Nanobody design against a TIGR01244 family phosphatase

The target is a TIGR01244 family phosphatase from Acetobacteraceae.

Target sequence: MTVSAQLSLDDFALLASQGVGLVINNRPDGEAIGQLTAADGKDAADRAGLAYRHIPVRLATLRPEEVDQFADAIDTAPGPVHAHCASGHRSALLWALSQIRRGRMSRQDASRWAQQHQVDLAAAFAWLDRQPT

Starting nanobody, numbered sequentially along the chain: QVQLVETGGGLVQPGGSLRLSCTASGFGISLYFMTWYRQAPGKQRELVAVIGVDGITTNYTDSVRGRFTISRDNTKNMVYLQMNSLKPEDTAVYYCNVLFRNSWGQGTQVTVSS

The two are predicted to dock like this:
Amino acid sequence: MTVSAQLSLDDFALLASQGVGLVINNRPDGEAIGQLTAADGKDAADRAGLAYRHIPVRLATLRPEEVDQFADAIDTAPGPVHAHCASGHRSALLWALSQIRRGRMSRQDASRWAQQHQVDLAAAFAWLDRQPT
Amino acid sequence: QVQLVETGGGLVQPGGSLRLSCTASGFGISLYFMTWYRQAPGKQRELVAVIGVDGITTNYTDSVRGRFTISRDNTKNMVYLQMNSLKPEDTAVYYCNVLFRNSWGQGTQVTVSS
């Protein structure tokens, strides 16, 4: 899985040329002036032959259903997954949370992954602590 | 702060070689497509090379294919560009970046002249 900042119209063809099969957009529409909308991103992905999912999140209001939708999108992807938000950070956190919730990583595994990838998981672990067992 | 610092540029004769280095700080590169761009005087910045997280999947602009090699070392948080068989048209400031990021470092100057 790869992550990035916000995509523009021309970026989808480049992702396809790199062998990406699915783009997941984790950014709510309208976070910034001039942001490519999910509708236009879907259209650009279709023209490039990429599957596209819009799973918008904000970490402050993240719901377990959104994490599970992200996990399902990865598991059913037709090829390598590229996820984006504003900077890529939300998308990286969503990946780690999805693997923990699916029982594929322990919290200790996620901490090792985070150290290896230099991702700050503090918000993700705080979120997990608030979830019902 | 996210920073990408390019080094290794210089003056070289046609047919020569240079190896550019890019050091990332403030984030880890291991989840990102990494890139080299270049900008010649009076021209727009252009994509030169892209490398995927596996360190194997690469793409190059046609004018450098077969002469330039992008590589990465995720443990050192570094990206490299090996430039062989250099031509005067390769003269530019070279920039390392995360793919689709619109913030740029100072770059490193490569000058190819007889």

All structures and changes in binding described here are predictions, not measurements.

Variant 1. The mutations are G to A at position 28, in CDR1, and F to L at position 100, in CDR3. Predicted affinity falls sharply. Binder G28 only grazes target H117 and Q118, whereas F100 rests on target L7, D11, L14 and L15. Leucine may cover that largely hydrophobic patch less well, but the variant has no reliable pose and either mutation could be responsible. The starting sequence remains the working design.

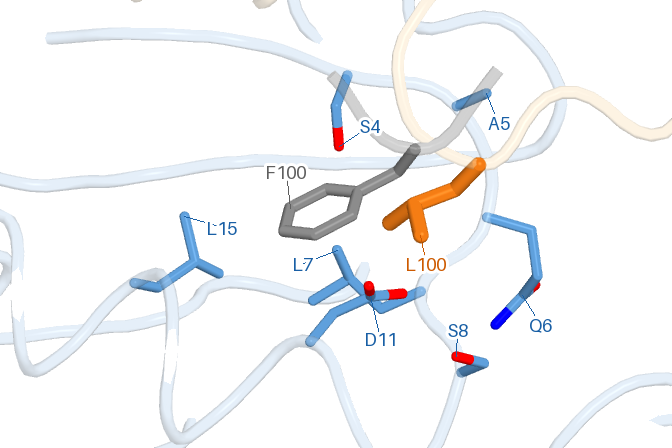
F to L at position 100 near target L7, D11 and L15, with the old side chain gray, the new one orange and target residues blue. Throughout, dashed lines are the polar contacts of just the one model drawn; only those that persist from model to model count as bonds in the text.

Variant 2. Changing G to I at position 28 and L to F at position 99, in CDR3, is strongly disfavored by the calculation. Binder L99 originally sits against target L14. Both replacements add bulk, so crowding is plausible, though no dependable model of the complex emerges to show where. Neither is kept.

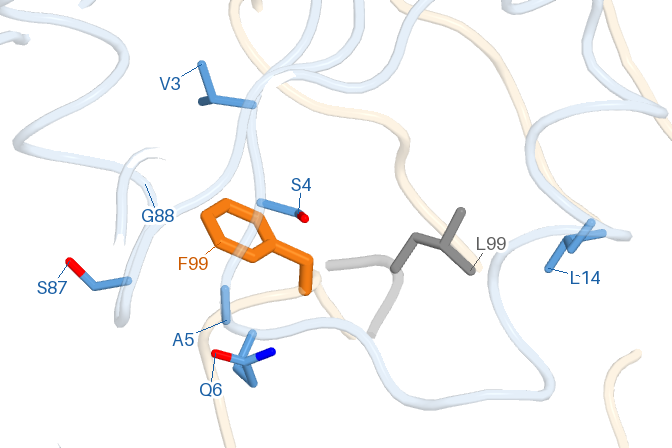
L to F at position 99, overlaid on the earlier pose, with target V3, S4 and L14.

Variant 3. On its own, S to H at position 30, in CDR1, is predicted to diminish binding. The serine hydrogen-bonds to target H117 and lies against it. The variant's placement is uncertain, but a bulky imidazole probably cannot reproduce the bond that a short hydroxyl makes at such close range. Serine stays.

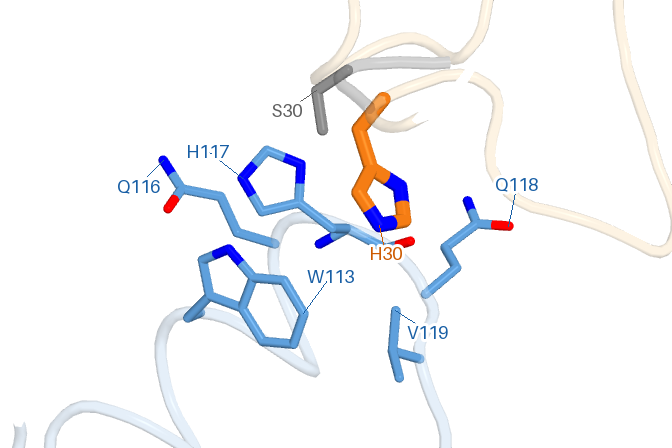
S to H at position 30 beside target W113, H117 and Q118.

Variant 4. With Y to V at position 32, in CDR1, predicted affinity rises. Tyrosine contacts target V3 and S4, while valine touches only V3, and neighboring binder L31 loses its own packing against V3. These losses do not explain the gain. Valine favors an extended backbone and may suit a segment that hydrogen-bonds to the target's strand, but that is an inference. This variant becomes the working design.

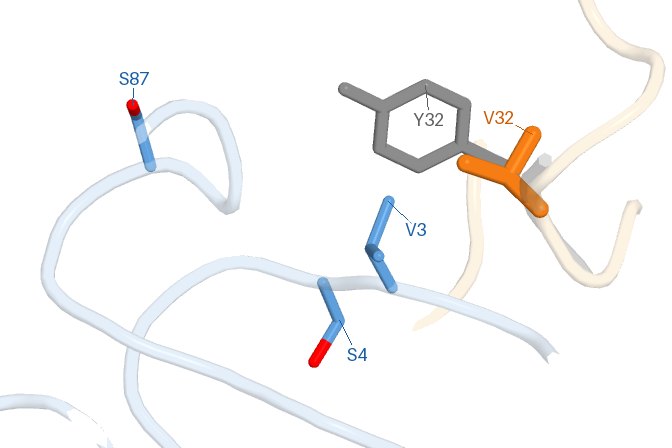
Y to V at position 32 with target V3 and S4.

Variant 5. Combining V to W at position 32 with F to Y at position 100 is predicted to diminish binding greatly. In the working design, V32 meets target V3, and F100 lies across target S4, L7, D11, L14 and L15. Tryptophan may be too large, or the added hydroxyl may be poorly placed among the leucines. Without a trustworthy pose the two cannot be separated, and both are dropped.

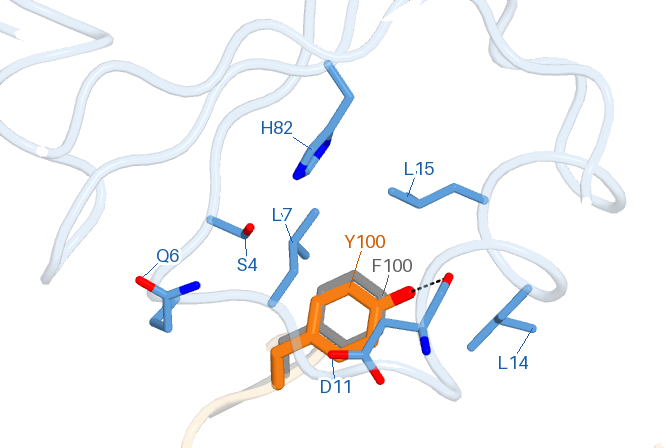
F to Y at position 100 among target S4, L7, D11, L14 and L15.

Variant 6. The mutations are F to L at position 27, T to A at position 58 in CDR2, and F to V at position 100. Together they are favored by the calculation. Binder positions 27 and 58 only brush target Q118 and Q18, respectively, before and after. V100 retains just target L7 from the broad phenylalanine footprint, while the backbone of binder G52 gains a hydrogen bond to target Q18. A small shift in the pose may let CDR2 sit better. No one mutation can take the credit, but an aromatic ring at 100 appears dispensable. All three enter the working design.

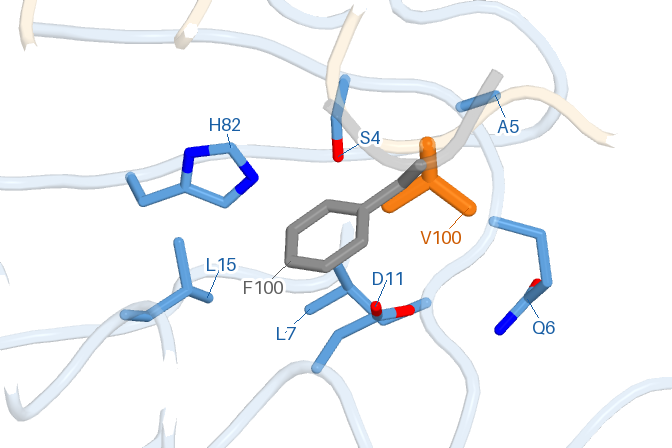
F to V at position 100 near target L7, D11 and L15.

Variant 7. This variant carries F to D at position 33, L to F at position 99 and V to F at position 100. Predicted affinity falls steeply, and the binder finds no convincing position on the target. Binder F33 had been nestled among target T2, L15, Q18, V20 and H82, with L99 on L14 and L15 and V100 on L7. Putting a carboxylate in the F33 site would remove hydrophobic contact and partly bury a charge. That is a likely cause, though the paired CDR3 rings could also crowd each other. The working design is unchanged.

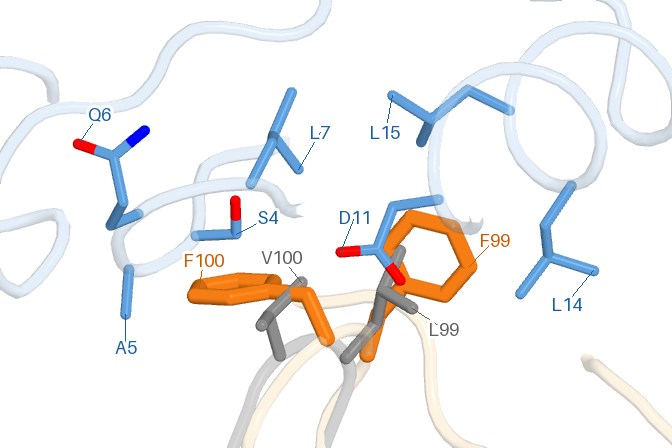
V to F at position 100 and L to F at position 99, overlaid on the earlier pose, with target L7, D11, L14 and L15.

Variant 8. The calculation heavily disfavors I to T at position 51 together with N to D at position 59, both in CDR2. Binder I51 has only marginal contact with target Q18, but N59 rests on target S17 and hydrogen-bonds to its backbone. Aspartate lacks the amide donor that probably makes this bond, and threonine could weaken the nanobody's own packing. No reliable complex is available to test either idea, and the pair is set aside.

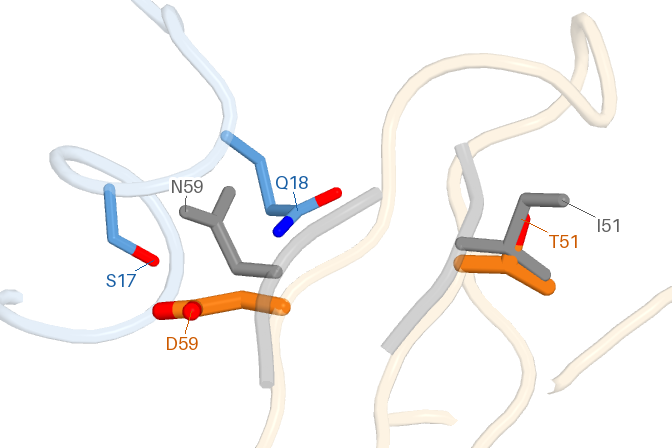
N to D at position 59 and I to T at position 51, with target S17 and Q18.

Variant 9. F to D at position 33, paired with T to I at position 57, brings a large fall in predicted affinity. The pose is again unresolved. The variant gives up the ring against target L15, V20 and H82, and removes the hydroxyl from binder T57, which lies on the polar target Q18. Either loss could matter, so neither mutation is retained.

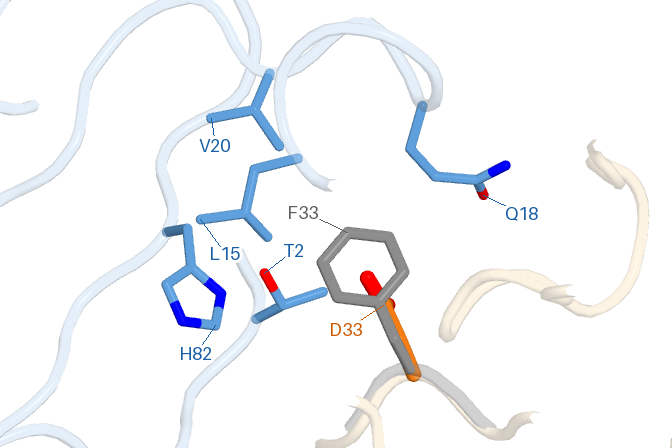
F to D at position 33, overlaid on the earlier pose, with target T2, L15, Q18, V20 and H82.

Variant 10. F to Y at position 33 and G to F at position 52 are together predicted to diminish binding severely. Tyrosine preserves the ring but brings a hydroxyl into a partly nonpolar site. Binder G52 approaches target Q18 closely enough for a backbone hydrogen bond, so a large side chain there may force the surfaces apart. With no credible pose, both explanations remain tentative. The working design stands.

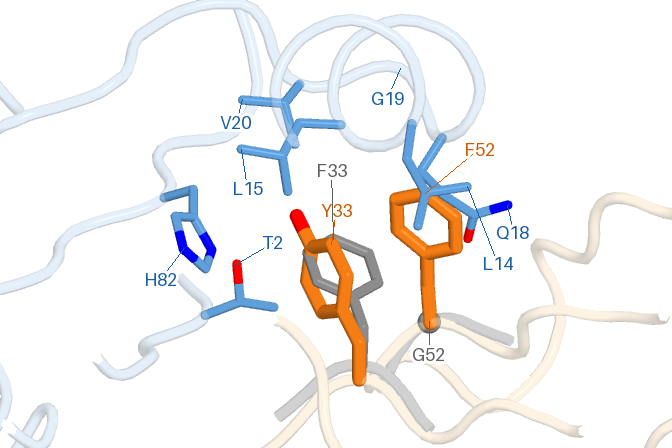
F to Y at position 33 and G to F at position 52, overlaid on the earlier pose, with target T2, L15, Q18, V20 and H82.

Variant 11. For F to D at position 33 with A to T at position 58, predicted affinity falls a long way. No well-defined complex forms in the model. Binder A58 scarcely reaches target Q18, and threonine was tolerated there in earlier designs. This points more clearly to the replacement of F33, and its lost packing around target L15 and V20, as the cause. Both mutations are discarded.

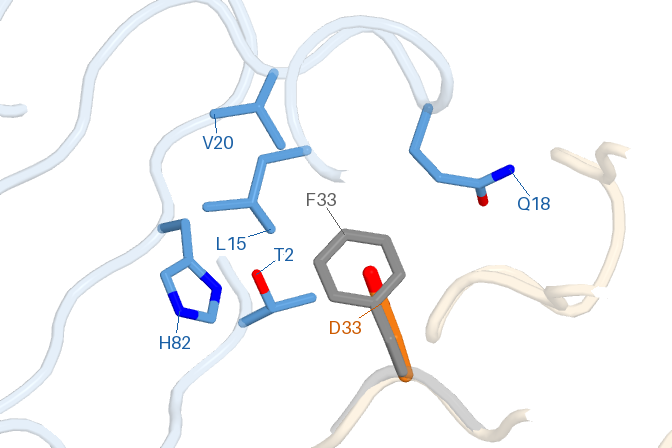
F to D at position 33, laid onto the earlier pose, among target T2, L15, Q18, V20 and H82.

Variant 12. G to S at position 28 and V to K at position 100 are jointly predicted to boost binding. Binder S28 settles against target H117 and Q118, which glycine only skimmed. Where valine touched L7 alone, K100 runs along target S4, A5, L7 and D11, hydrogen-bonds to S8 and forms a salt bridge with D11. Lysine seems well matched here, offering a hydrocarbon stem for packing and a charged tip for the acid. In CDR2, N59 and the backbone of T57 gain hydrogen bonds to target Q18, while N59 loses its bond to the S17 backbone. The share due to each mutation is unknown, and both join the working design.

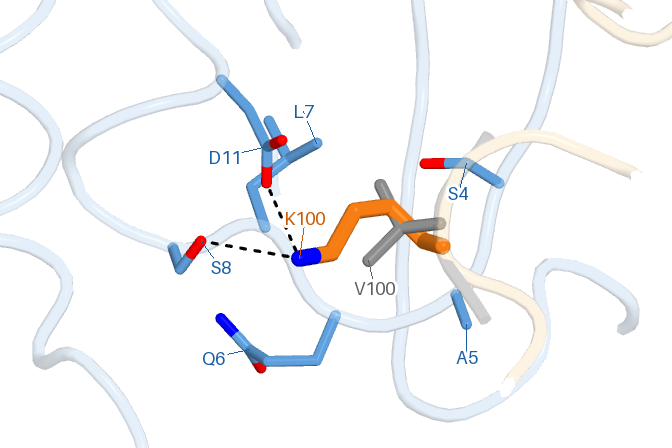
V to K at position 100 with target S4, A5, L7, S8 and D11.

Variant 13. L to G at position 27 with V to I at position 50 leaves predicted affinity essentially unchanged. Binder position 27 remains at the fringe near target Q118, and I50 contacts target L14 and Q18 just as valine does. The hydrogen bonds from binder T57 and N59 to Q18 disappear, as does N59 packing on target S17, suggesting that these contacts are not individually decisive. The working design keeps L27 and V50.

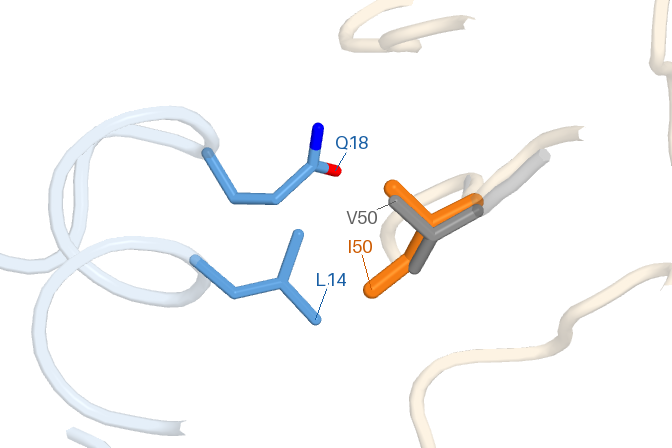
V to I at position 50 against target L14 and Q18.

Variant 14. The combination of S to D at position 28, V to T at position 32 and T to S at position 57 is strongly disfavored by the calculation. It places a charge by target H117 and Q118, makes the contact with target V3 more polar, and removes a methyl group beside target Q18. Each could carry a cost, but the binding geometry is too uncertain to apportion it. None is carried forward.

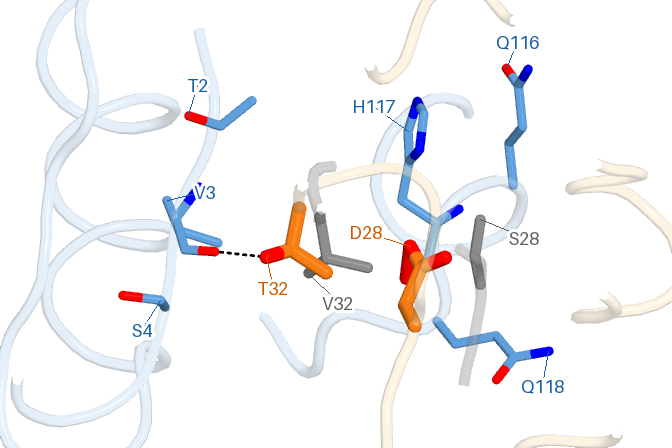
S to D at position 28 and V to T at position 32, with target V3, H117 and Q118.

Variant 15. With only L to A at position 31, predicted affinity falls drastically. Binder L31 makes a backbone-to-backbone hydrogen bond with target V3 and sets its side chain against target W113 and H117. Alanine could in principle make the same bond, yet no stable placement is found. The leucine side chain therefore seems to anchor this part of CDR1, and it is kept.

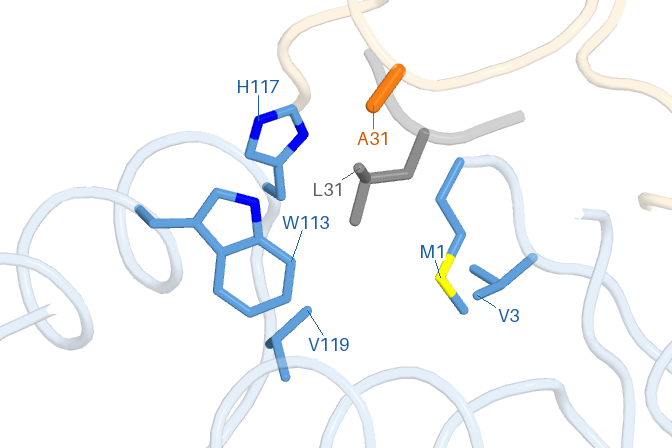
L to A at position 31 near target V3, W113 and H117.

The best design overall is variant 12, with a confidently modelled interface and much higher predicted affinity than the start. It carries L27, S28, V32, A58 and K100 as its mutations.

Final sequence: QVQLVETGGGLVQPGGSLRLSCTASGLSISLVFMTWYRQAPGKQRELVAVIGVDGITANYTDSVRGRFTISRDNTKNMVYLQMNSLKPEDTAVYYCNVLKRNSWGQGTQVTVSS

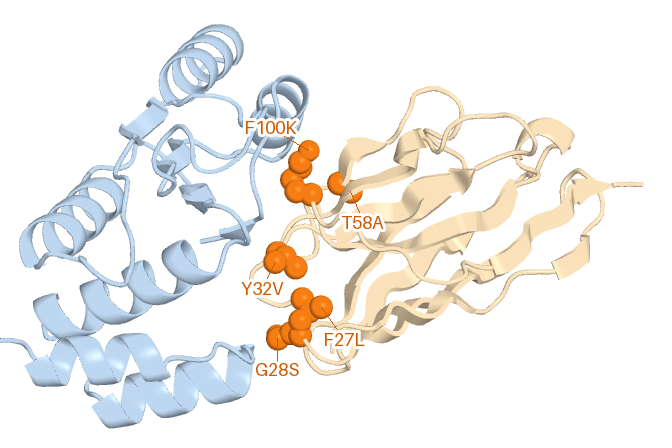
The whole final complex, with the target pale blue, the binder pale orange and side chains that differ from the start as orange spheres.

The predictions favor a binder anchored by CDR1. L31 supplies an aliphatic side chain for target W113 and H117 and a backbone bond to V3, S30 offers a small hydroxyl to H117, and F33 fills the site around L15, V20 and H82. Valine is preferred to tyrosine at binder position 32, and serine fits at 28. In CDR3, the favored arrangement is L99 on target L14 and a long, positively charged side chain at 100 reaching target S8 and D11. In CDR2, G52, T57 and N59 provide close, polar contact around target S17 and Q18, while binder positions 27, 50 and 58 appear more tolerant.

The calculations argue most directly against shortening L31 to alanine, enlarging S30 to histidine or putting an acid at 33. Large side chains at 28, 52 and 99 and aspartate at 28 or 59 also look unpromising, although they were tried only alongside other mutations.